# Side-chain swaps in a nanobody against a PqqD family protein

The target is a PqqD family protein from an Acidimicrobiia bacterium.

Target sequence: MTDDYKGWDPLDETRNVVLASDALLQELPDGEAVILHMGSEVYYSLDGVALDMWKAIGEADSLAEAREHLASLYEVNVETLANDIRELVVDLESRGLVQII

Starting nanobody, numbered sequentially along the chain: QVQLQESGGGLVQAGGSLRLSCAASGSIFRIYVMGWYRQAPGKEREFVAGIPSSGLAIYADSVKGRFTISRDNAKNTVYLQMNSLKPEDTAVYYCAVNTVLGGLREIQSEGFYNYWGQGTQVTVSS

Backbone model:
């Protein structure tokens, strides 16, 4: 609600995503993770695939770069992967865990 | 399927202590988070505490400092040590677990948990 990215195109993979500085990640022994969003005090679980996406998004300079990295790790249709990344980014942004720049 | 059996409830005077236990059994691949909820008469069921397999404890504000959650991963058992009990803690306490991760999900949300126990009554007299 507070940050309205009017015209954000889900297919515009030139955009970058920055992880929120107050989203603290703790990896768990079984390959999943917990994120504490300090500002809201809400705890989130991340499964292994979502954790891989979180890391790729945070390390890449663009969504296209993140997708290319994840495509090298998984045997998945490129369109499916792009859609999955888009859905996660939208969800993360809605919760204040990332910012699209 | 997973079955949950709570124990340890009862009647206690204000300022007293109780320890709840909940053992999970059945066809279990993995239990990611175990937790406790409570429901007082006429009120909605509310989150009390949760603990992922890592041991990172999560508490509702109303119980921080008084309650301690712990889990034994080998026994698939979760515990709730309740100290300094108040009449406001009177409720049916439910054990709950999550056995299905899926993307990004709120651990403190009731809908996160897919198996529930029958509940155990805790009554705190003044």
């Amino acid at each position: 609600m507070t940050d309205d990215y009017k015209g954000w195109d889900p297919l515009d993979e030139t955009r970058n995503v920055v992880l929120a500085s107050d989203a603290l990640l703790q990896e768990l022994p079984d390959g999943e993770a917990v994120i504490l969003h300090m500002g809201s005090e809400v705890y989130y679980s991340l499964d292994g695939v979502a954790l891989d996406m979180w890391k790729a998004i945070g390390e890449a300079d663009s969504l296209a770069e993140a997708r290319e990295h994840l495509a090298s790790l998984y045997e998945v249709n490129v369109e499916t992967l792009a859609n999955d990344i888009r859905e996660l980014v939208v969800d993360l942004e809605s919760r204040g865990l990332v910012q699209i720049i | 399927q997973v079955q949950l059996q709570e124990s340890g409830g009862g009647l206690v005077q204000a300022g007293g202590s109780l320890r709840l236990s909940c053992a999970a059994s059945g066809s279990i691949f993995r239990i990611y988070v175990m937790g406790w909820y409570r429901q007082a008469p006429g009120k909605e069921r509310e989150f009390v505490a949760g603990i992922p397999s890592s041991g990172l404890a999560i508490y509702a504000d109303s119980v921080k400092g008084r309650f301690t959650i712990s889990r034994d991963n080998a026994k698939n058992t979760v515990y709730l040590q309740m100290n300094s009990l108040k009449p406001e803690d009177t409720a049916v306490y439910y054990c709950a677990v999550n056995t299905v991760l899926g993307g990004l999900r709120e651990i403190q949300s009731e809908g996160f948990y897919n198996y529930w126990g029958q509940g155990t009554q805790v009554t705190v007299s003044s």

All structures and binding effects described here are computed predictions rather than measurements.

## G102->R and R105->Q

The CDR3 swaps G102->R and R105->Q are expected to enhance affinity greatly, and this mutant becomes the baseline. Position 102 only grazes target D47 before and after, and position 105 keeps its main-chain hydrogen bond with target S45. Binder Y32 and S54 even lose their packing against target E32 and L28, respectively. These contacts do not explain the gain, and neither swap can be credited alone.

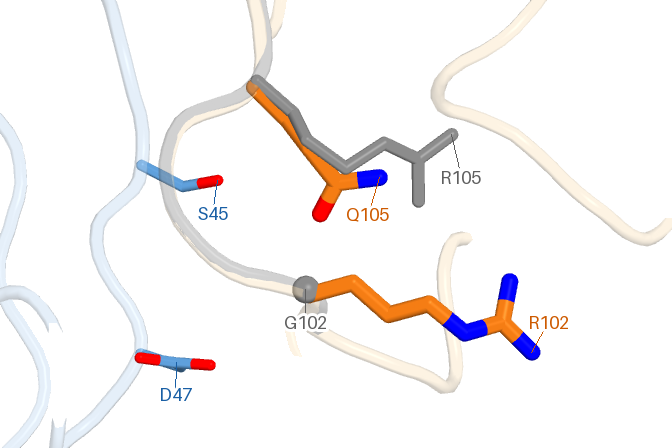
G102->R and R105->Q near target S45 and D47, with old side chains in gray, new ones in orange and target residues in blue. These views use one predicted model apiece and draw its polar contacts as dashes; a bond that most other predictions lack is treated as absent in the text.

## Y32->R and E106->H

With Y32->R in CDR1 and E106->H in CDR3, the nanobody is predicted to bind far worse, so the baseline stands. The mutant cannot be placed reliably on the target. Binder Y32 has little contact to lose, whereas E106 lies against target V42 and Y44 and forms a salt bridge with target R95. Losing that charge pair is a plausible cause.

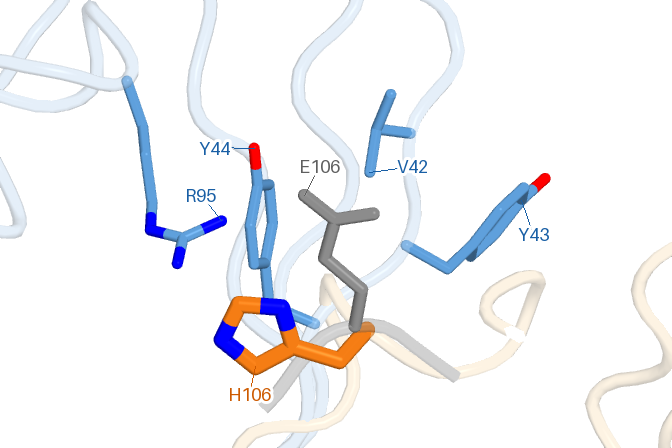
E106->H, superimposed on the baseline pose, with target V42, Y43, Y44 and R95.

## S54->R and L101->G

Combining S54->R in CDR2 with L101->G in CDR3 leaves predicted affinity essentially unchanged, and neither swap is kept. Binder R54 finds no stable partner. G101 gives up the leucine's packing against target E32 and D47, while binder Y32 regains its contact with E32. The leucine thus appears dispensable here, although compensation could mask a cost.

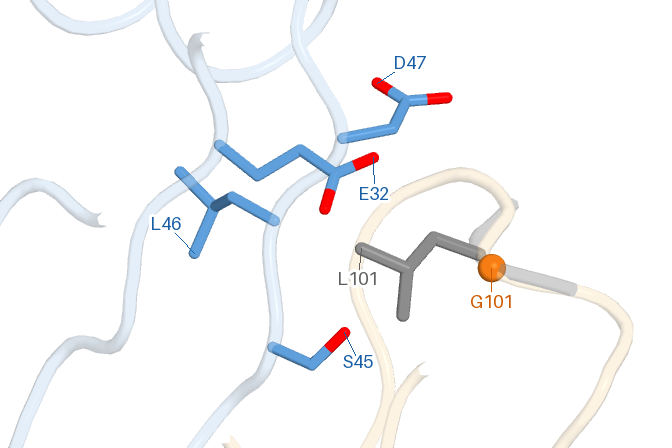
L101->G beside target E32, S45, L46 and D47.

## Y32->D and L104->G

Y32->D with L104->G is expected to reduce affinity sharply, and the mutant is discarded. No dependable complex emerges. In the baseline, CDR3 residue L104 rests in a hydrophobic patch formed by target Y44, L46 and L92, which glycine would leave unfilled. The new aspartate may also be repelled by target E32.

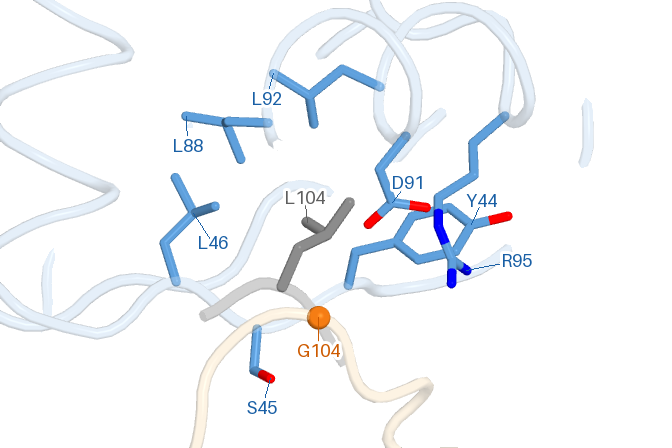
L104->G among target Y44, L46, L88 and L92.

## L101->N and I107->V

The mutant carrying L101->N and I107->V, both in CDR3, is predicted to bind worse and is not retained. N101 trades packing for hydrogen bonds to target E32 and S45. V107 preserves the contacts along target Y43, Y44 and S45 but, being one carbon smaller, no longer reaches target V34. The new polar bonds may not repay the lost nonpolar contact.

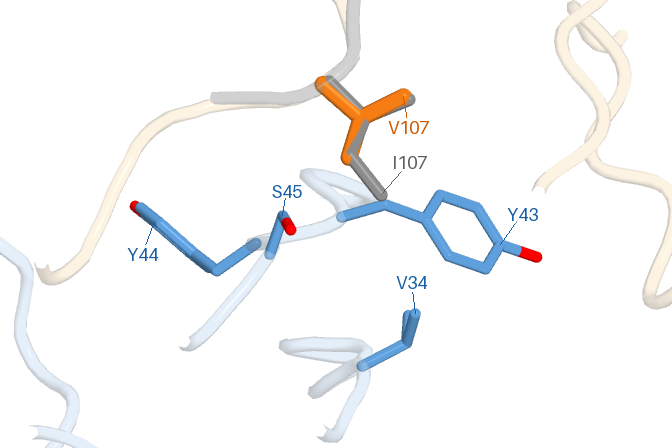
I107->V with target V34, Y43, Y44 and S45.

## R30->E and I107->P

R30->E in CDR1 and I107->P are expected to reduce affinity severely, leaving the baseline in place. The mutant's binding mode is uncertain, but the old contacts suggest why. Glutamate at 30 would turn a salt bridge with target D30 into repulsion. Proline lacks an amide hydrogen and could disrupt the backbone pairing of position 107 with target Y43.

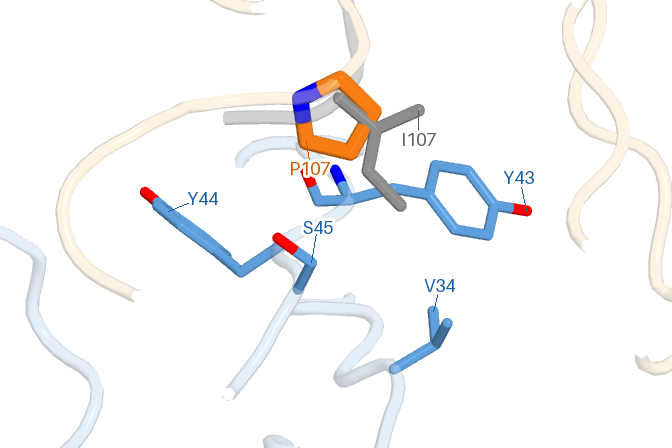
I107->P, overlaid on the baseline pose, with target V34, Y43, Y44 and S45.

## R102->T and L104->F

Much worse binding is predicted for R102->T with L104->F, and both are dropped. T102, like the arginine, only brushes target D47. F104 keeps the leucine's partners and also reaches target L88, R95 and L97, so broader contact does not guarantee improvement. The ring may fit poorly, or the arginine's charge may matter near the acidic D47.

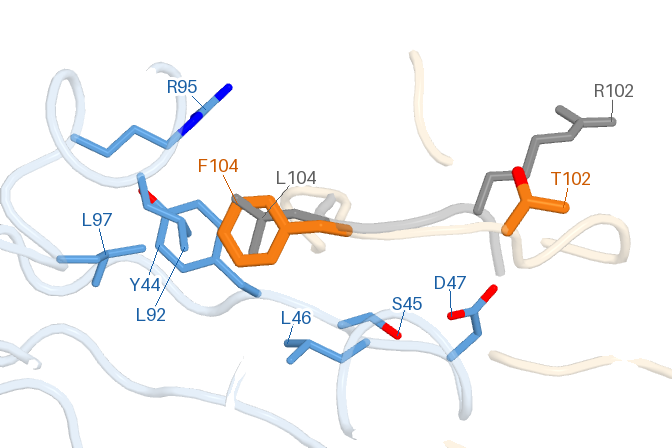
R102->T and L104->F with target Y44, L46, D47, L92, R95 and L97.

## L56->F and Q105->R

Pairing L56->F in CDR2 with the reversion Q105->R is expected to reduce affinity greatly, so the baseline holds. F56 retains target Q26 and V34 and adds Y43, while R105 keeps the backbone bond to target S45. No lost contact accounts for the decline. Together with the first mutant, it suggests that glutamine suits position 105 better than arginine, though neither isolates that swap.

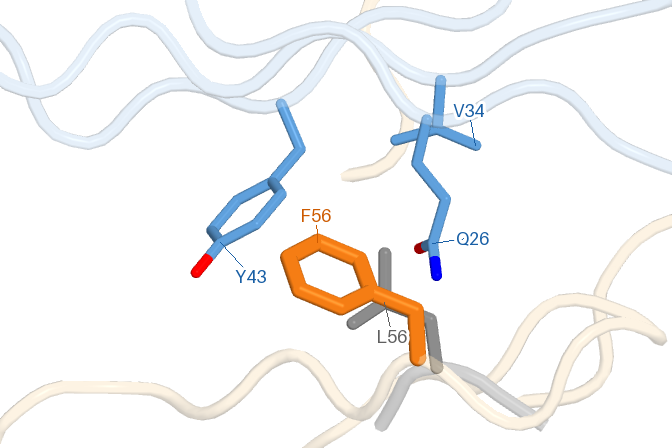
L56->F beside target Q26, V34 and Y43.

## L104->G and I107->L

The L104->G and I107->L mutant is predicted to bind far worse and is set aside. As with the earlier glycine at 104, no reliable placement is found, which again points to the vacated patch at target Y44, L46 and L92. Whether leucine's different branching is tolerated at 107 remains unresolved.

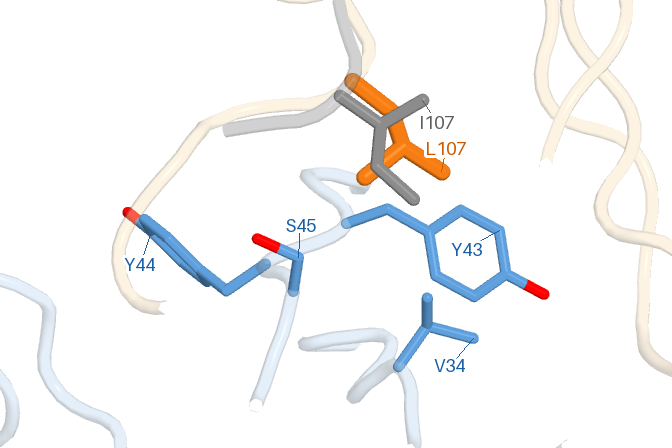
I107->L with target V34, Y43, Y44 and S45.

## L56->F and I107->V

Together, L56->F and I107->V are expected to reduce affinity, and neither is carried forward. Both positions lose target V34, although F56 gains target Y43 and V107 keeps its backbone bond. Added contacts from binder Y32 to target E32 and from binder L104 to target D91 apparently do not compensate. Both mutants containing V107 are consistent with a cost for reduced contact with V34.

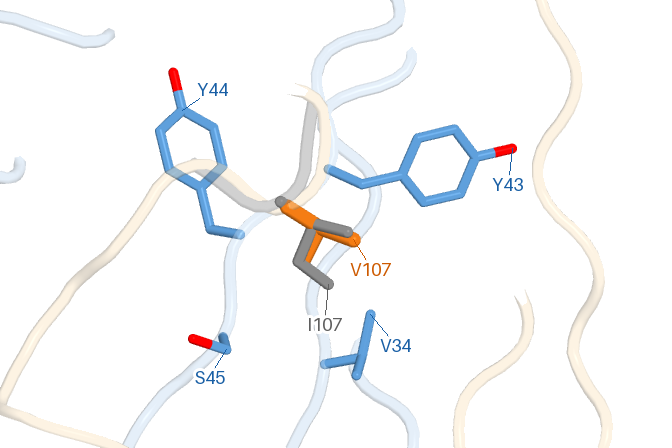
I107->V near target V34 and the strand from Y43 to S45.

## P52->F and S53->E

With the CDR2 swaps P52->F and S53->E, the nanobody is predicted to bind better, and this mutant becomes the baseline. Proline contacts target V34, whereas the larger phenylalanine covers target L28 as well. E53 replaces a serine with no steady partner and brings a like charge near target D30, and binder L101 loses its packing against target D47. The wider hydrophobic contact plausibly outweighs these costs, but the swaps are not tested separately.

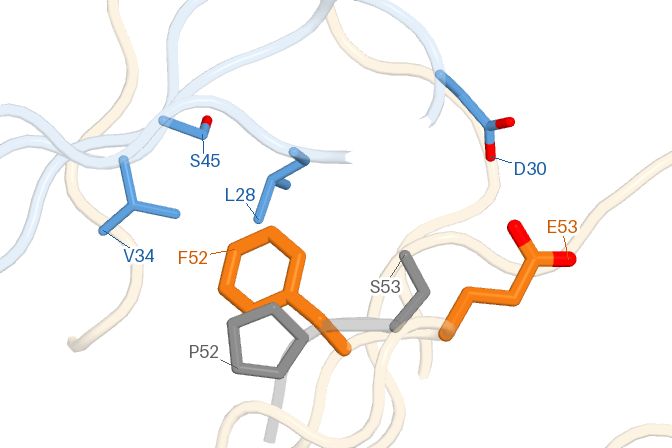
P52->F and S53->E with target L28, D30, V34 and S45.

## F52->L and L104->R

F52->L with L104->R is expected to reduce affinity sharply relative to the new baseline, which is retained. L52 keeps target V34 but loses L28. R104 leaves the hydrophobic patch, lying against target L88 and forming a salt bridge with target D91 and a hydrogen bond to the backbone of target E87. These polar bonds seem a poor substitute for the leucine's fit, though binder R30 and L56 also lose contacts.

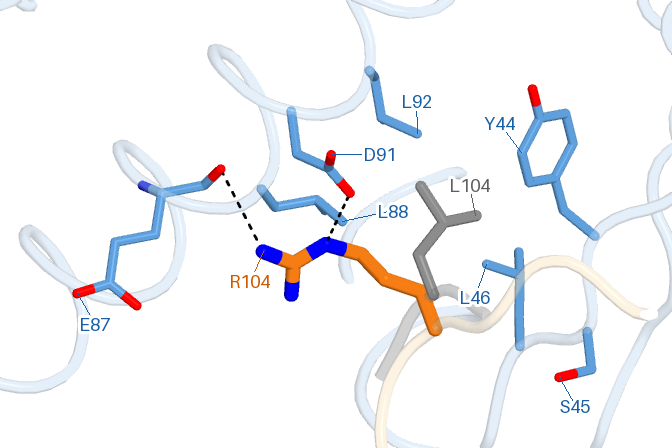
L104->R among target Y44, L46, E87, L88, D91 and L92.

## L101->I and F112->R

The CDR3 mutant with L101->I and F112->R is predicted to bind much worse and is rejected. I101 keeps target E32 and adds D47, while R112 replaces ring packing against target S45 with a hydrogen bond. These modest changes do not readily explain so large a decline, although confining a charge where an aromatic ring sat could be costly.

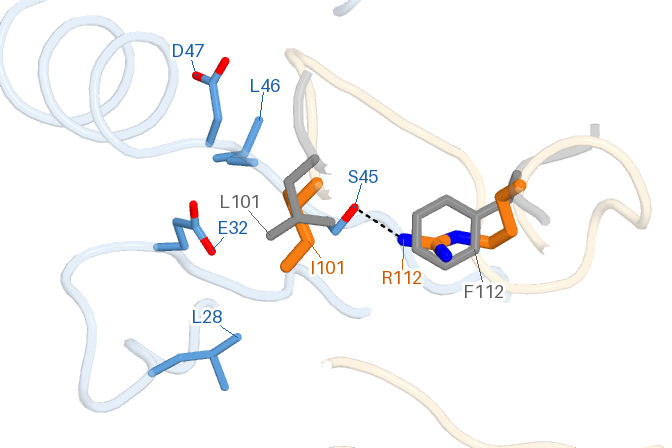
L101->I and F112->R near target L28, E32, S45 and D47.

## I58->P and L101->V

Reduced affinity is expected from I58->P in CDR2 with L101->V, so the baseline is unchanged. P58 still meets target Y43, and position 101 shifts from target E32 to D47. Binder Q108 gains target V42, but L104 loses target L97, and I107 loses target V34 and Y44. The swaps may therefore act indirectly, loosening the hydrophobic contacts of CDR3.

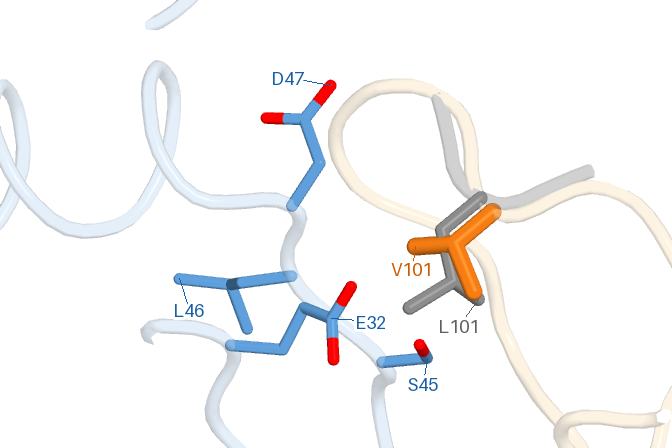
L101->V beside target E32, S45, L46 and D47.

## I58->F and Q105->Y

I58->F and Q105->Y give a mutant that is predicted to bind far worse and is not kept. F58 still lies against target Y43, and Y105 maintains the main-chain bond with target S45. The extra aromatic bulk may be hard to accommodate, but the contacts reveal no cause.

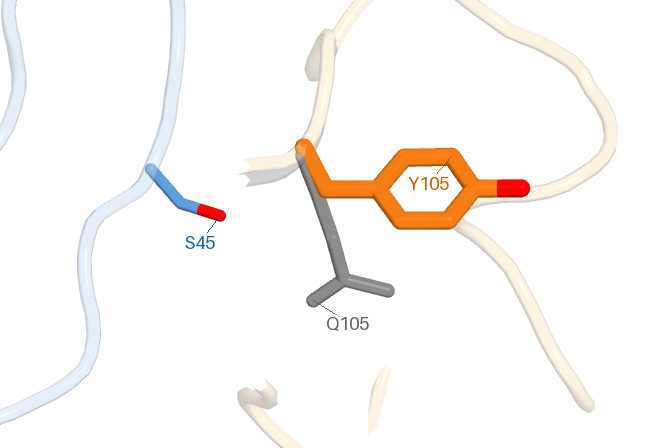
Q105->Y next to target S45.

## L56->I and G103->A

L56->I with G103->A in CDR3 is expected to reduce affinity greatly, and both are discarded. The backbone of G103 hydrogen-bonds to target D47, whereas A103 loses this bonding and only skims the surface. Glycine may permit a close approach or conformation that a methyl group prevents. I56 also loses target V34, and binder L104 loses target L97, so the cost may be shared.

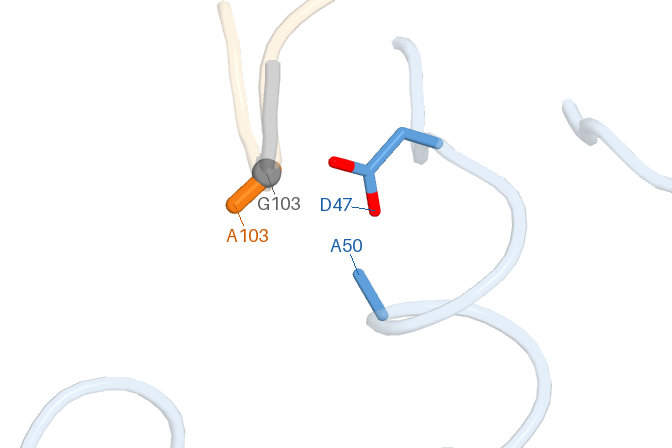
G103->A near target D47 and A50.

## E106->K and Q108->W

Far worse binding is predicted for the CDR3 swaps E106->K and Q108->W, and the baseline stays. No trustworthy bound arrangement is obtained. Lysine would put a positive charge where glutamate pairs with target R95. The bulky tryptophan could disrupt the hydrogen bond from Q108 to the backbone of target Y43.

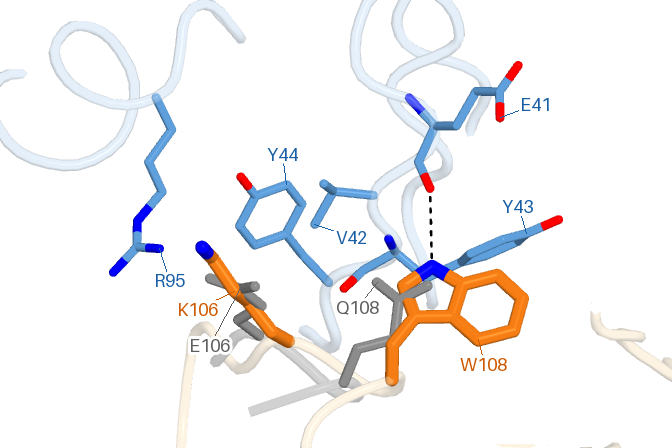
E106->K and Q108->W with target E41, V42, Y43, Y44 and R95.

## R30->K and F112->R

R30->K with F112->R is expected to reduce affinity sharply, so neither is adopted. In the baseline, R30 lies against target D30 and forms salt bridges with both D30 and target E32. Lysine, lacking arginine's broad charged group, keeps only the bridge to D30. R112 again exchanges packing for a hydrogen bond to target S45. Both mutants containing R112 fare badly, which casts suspicion on it without isolating it.

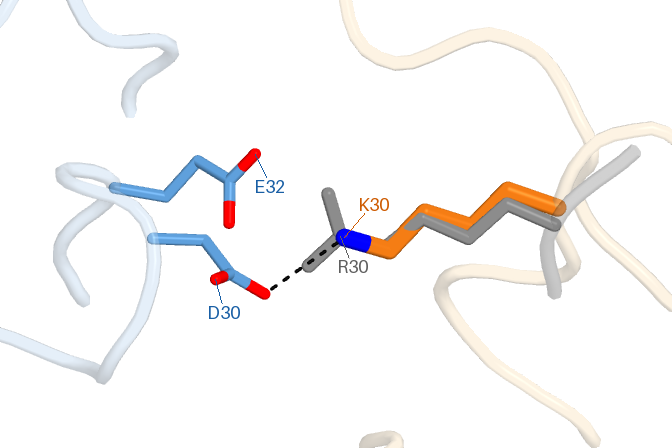
R30->K beside target D30 and E32.

## The design with P52->F, S53->E, G102->R and R105->Q

The best design overall carries P52->F, S53->E, G102->R and R105->Q. It is predicted to bind far better than the starting nanobody, and its interface is modelled with confidence.

Final sequence: QVQLQESGGGLVQAGGSLRLSCAASGSIFRIYVMGWYRQAPGKEREFVAGIFESGLAIYADSVKGRFTISRDNAKNTVYLQMNSLKPEDTAVYYCAVNTVLRGLQEIQSEGFYNYWGQGTQVTVSS

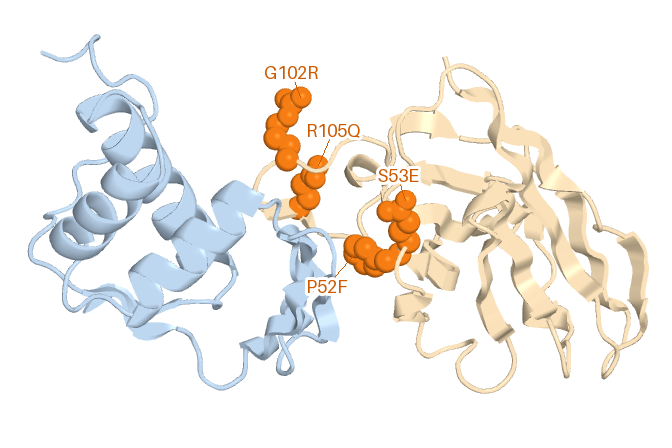
The final complex, with the target in pale blue, the binder in pale orange and side chains that differ from the start as orange spheres.

## What this target wants from a binder

The predictions favor a CDR3 that runs along the target from Y43 to D47, held by backbone hydrogen bonds from binder positions 103, 105 and 107. The preferred residues are glycine at 103, leucine at 104 for the patch around target Y44, L46 and L92, glutamate at 106 opposite target R95, and isoleucine at 107 to reach target V34. Binder Q108 and F112 add contacts with target Y43 and S45, respectively. Binder R102 and Q105 are favored as a pair, for reasons the contacts leave open.

Outside CDR3, the predictions favor arginine at 30 facing target D30 and E32, and hydrophobic cover around target L28 and V34 from binder F52 and L56. F52 is assessed only alongside E53, whose own contribution is unknown.

Predicted affinity falls in mutants that remove, enlarge or charge the side chain at 104, take the acid from 106, put arginine at 112 or give up contact with target V34. Because every mutant carries paired swaps, these single-position preferences are inferences. Taken together, they argue against trading well-fitted nonpolar contacts for new hydrogen bonds or sheer bulk.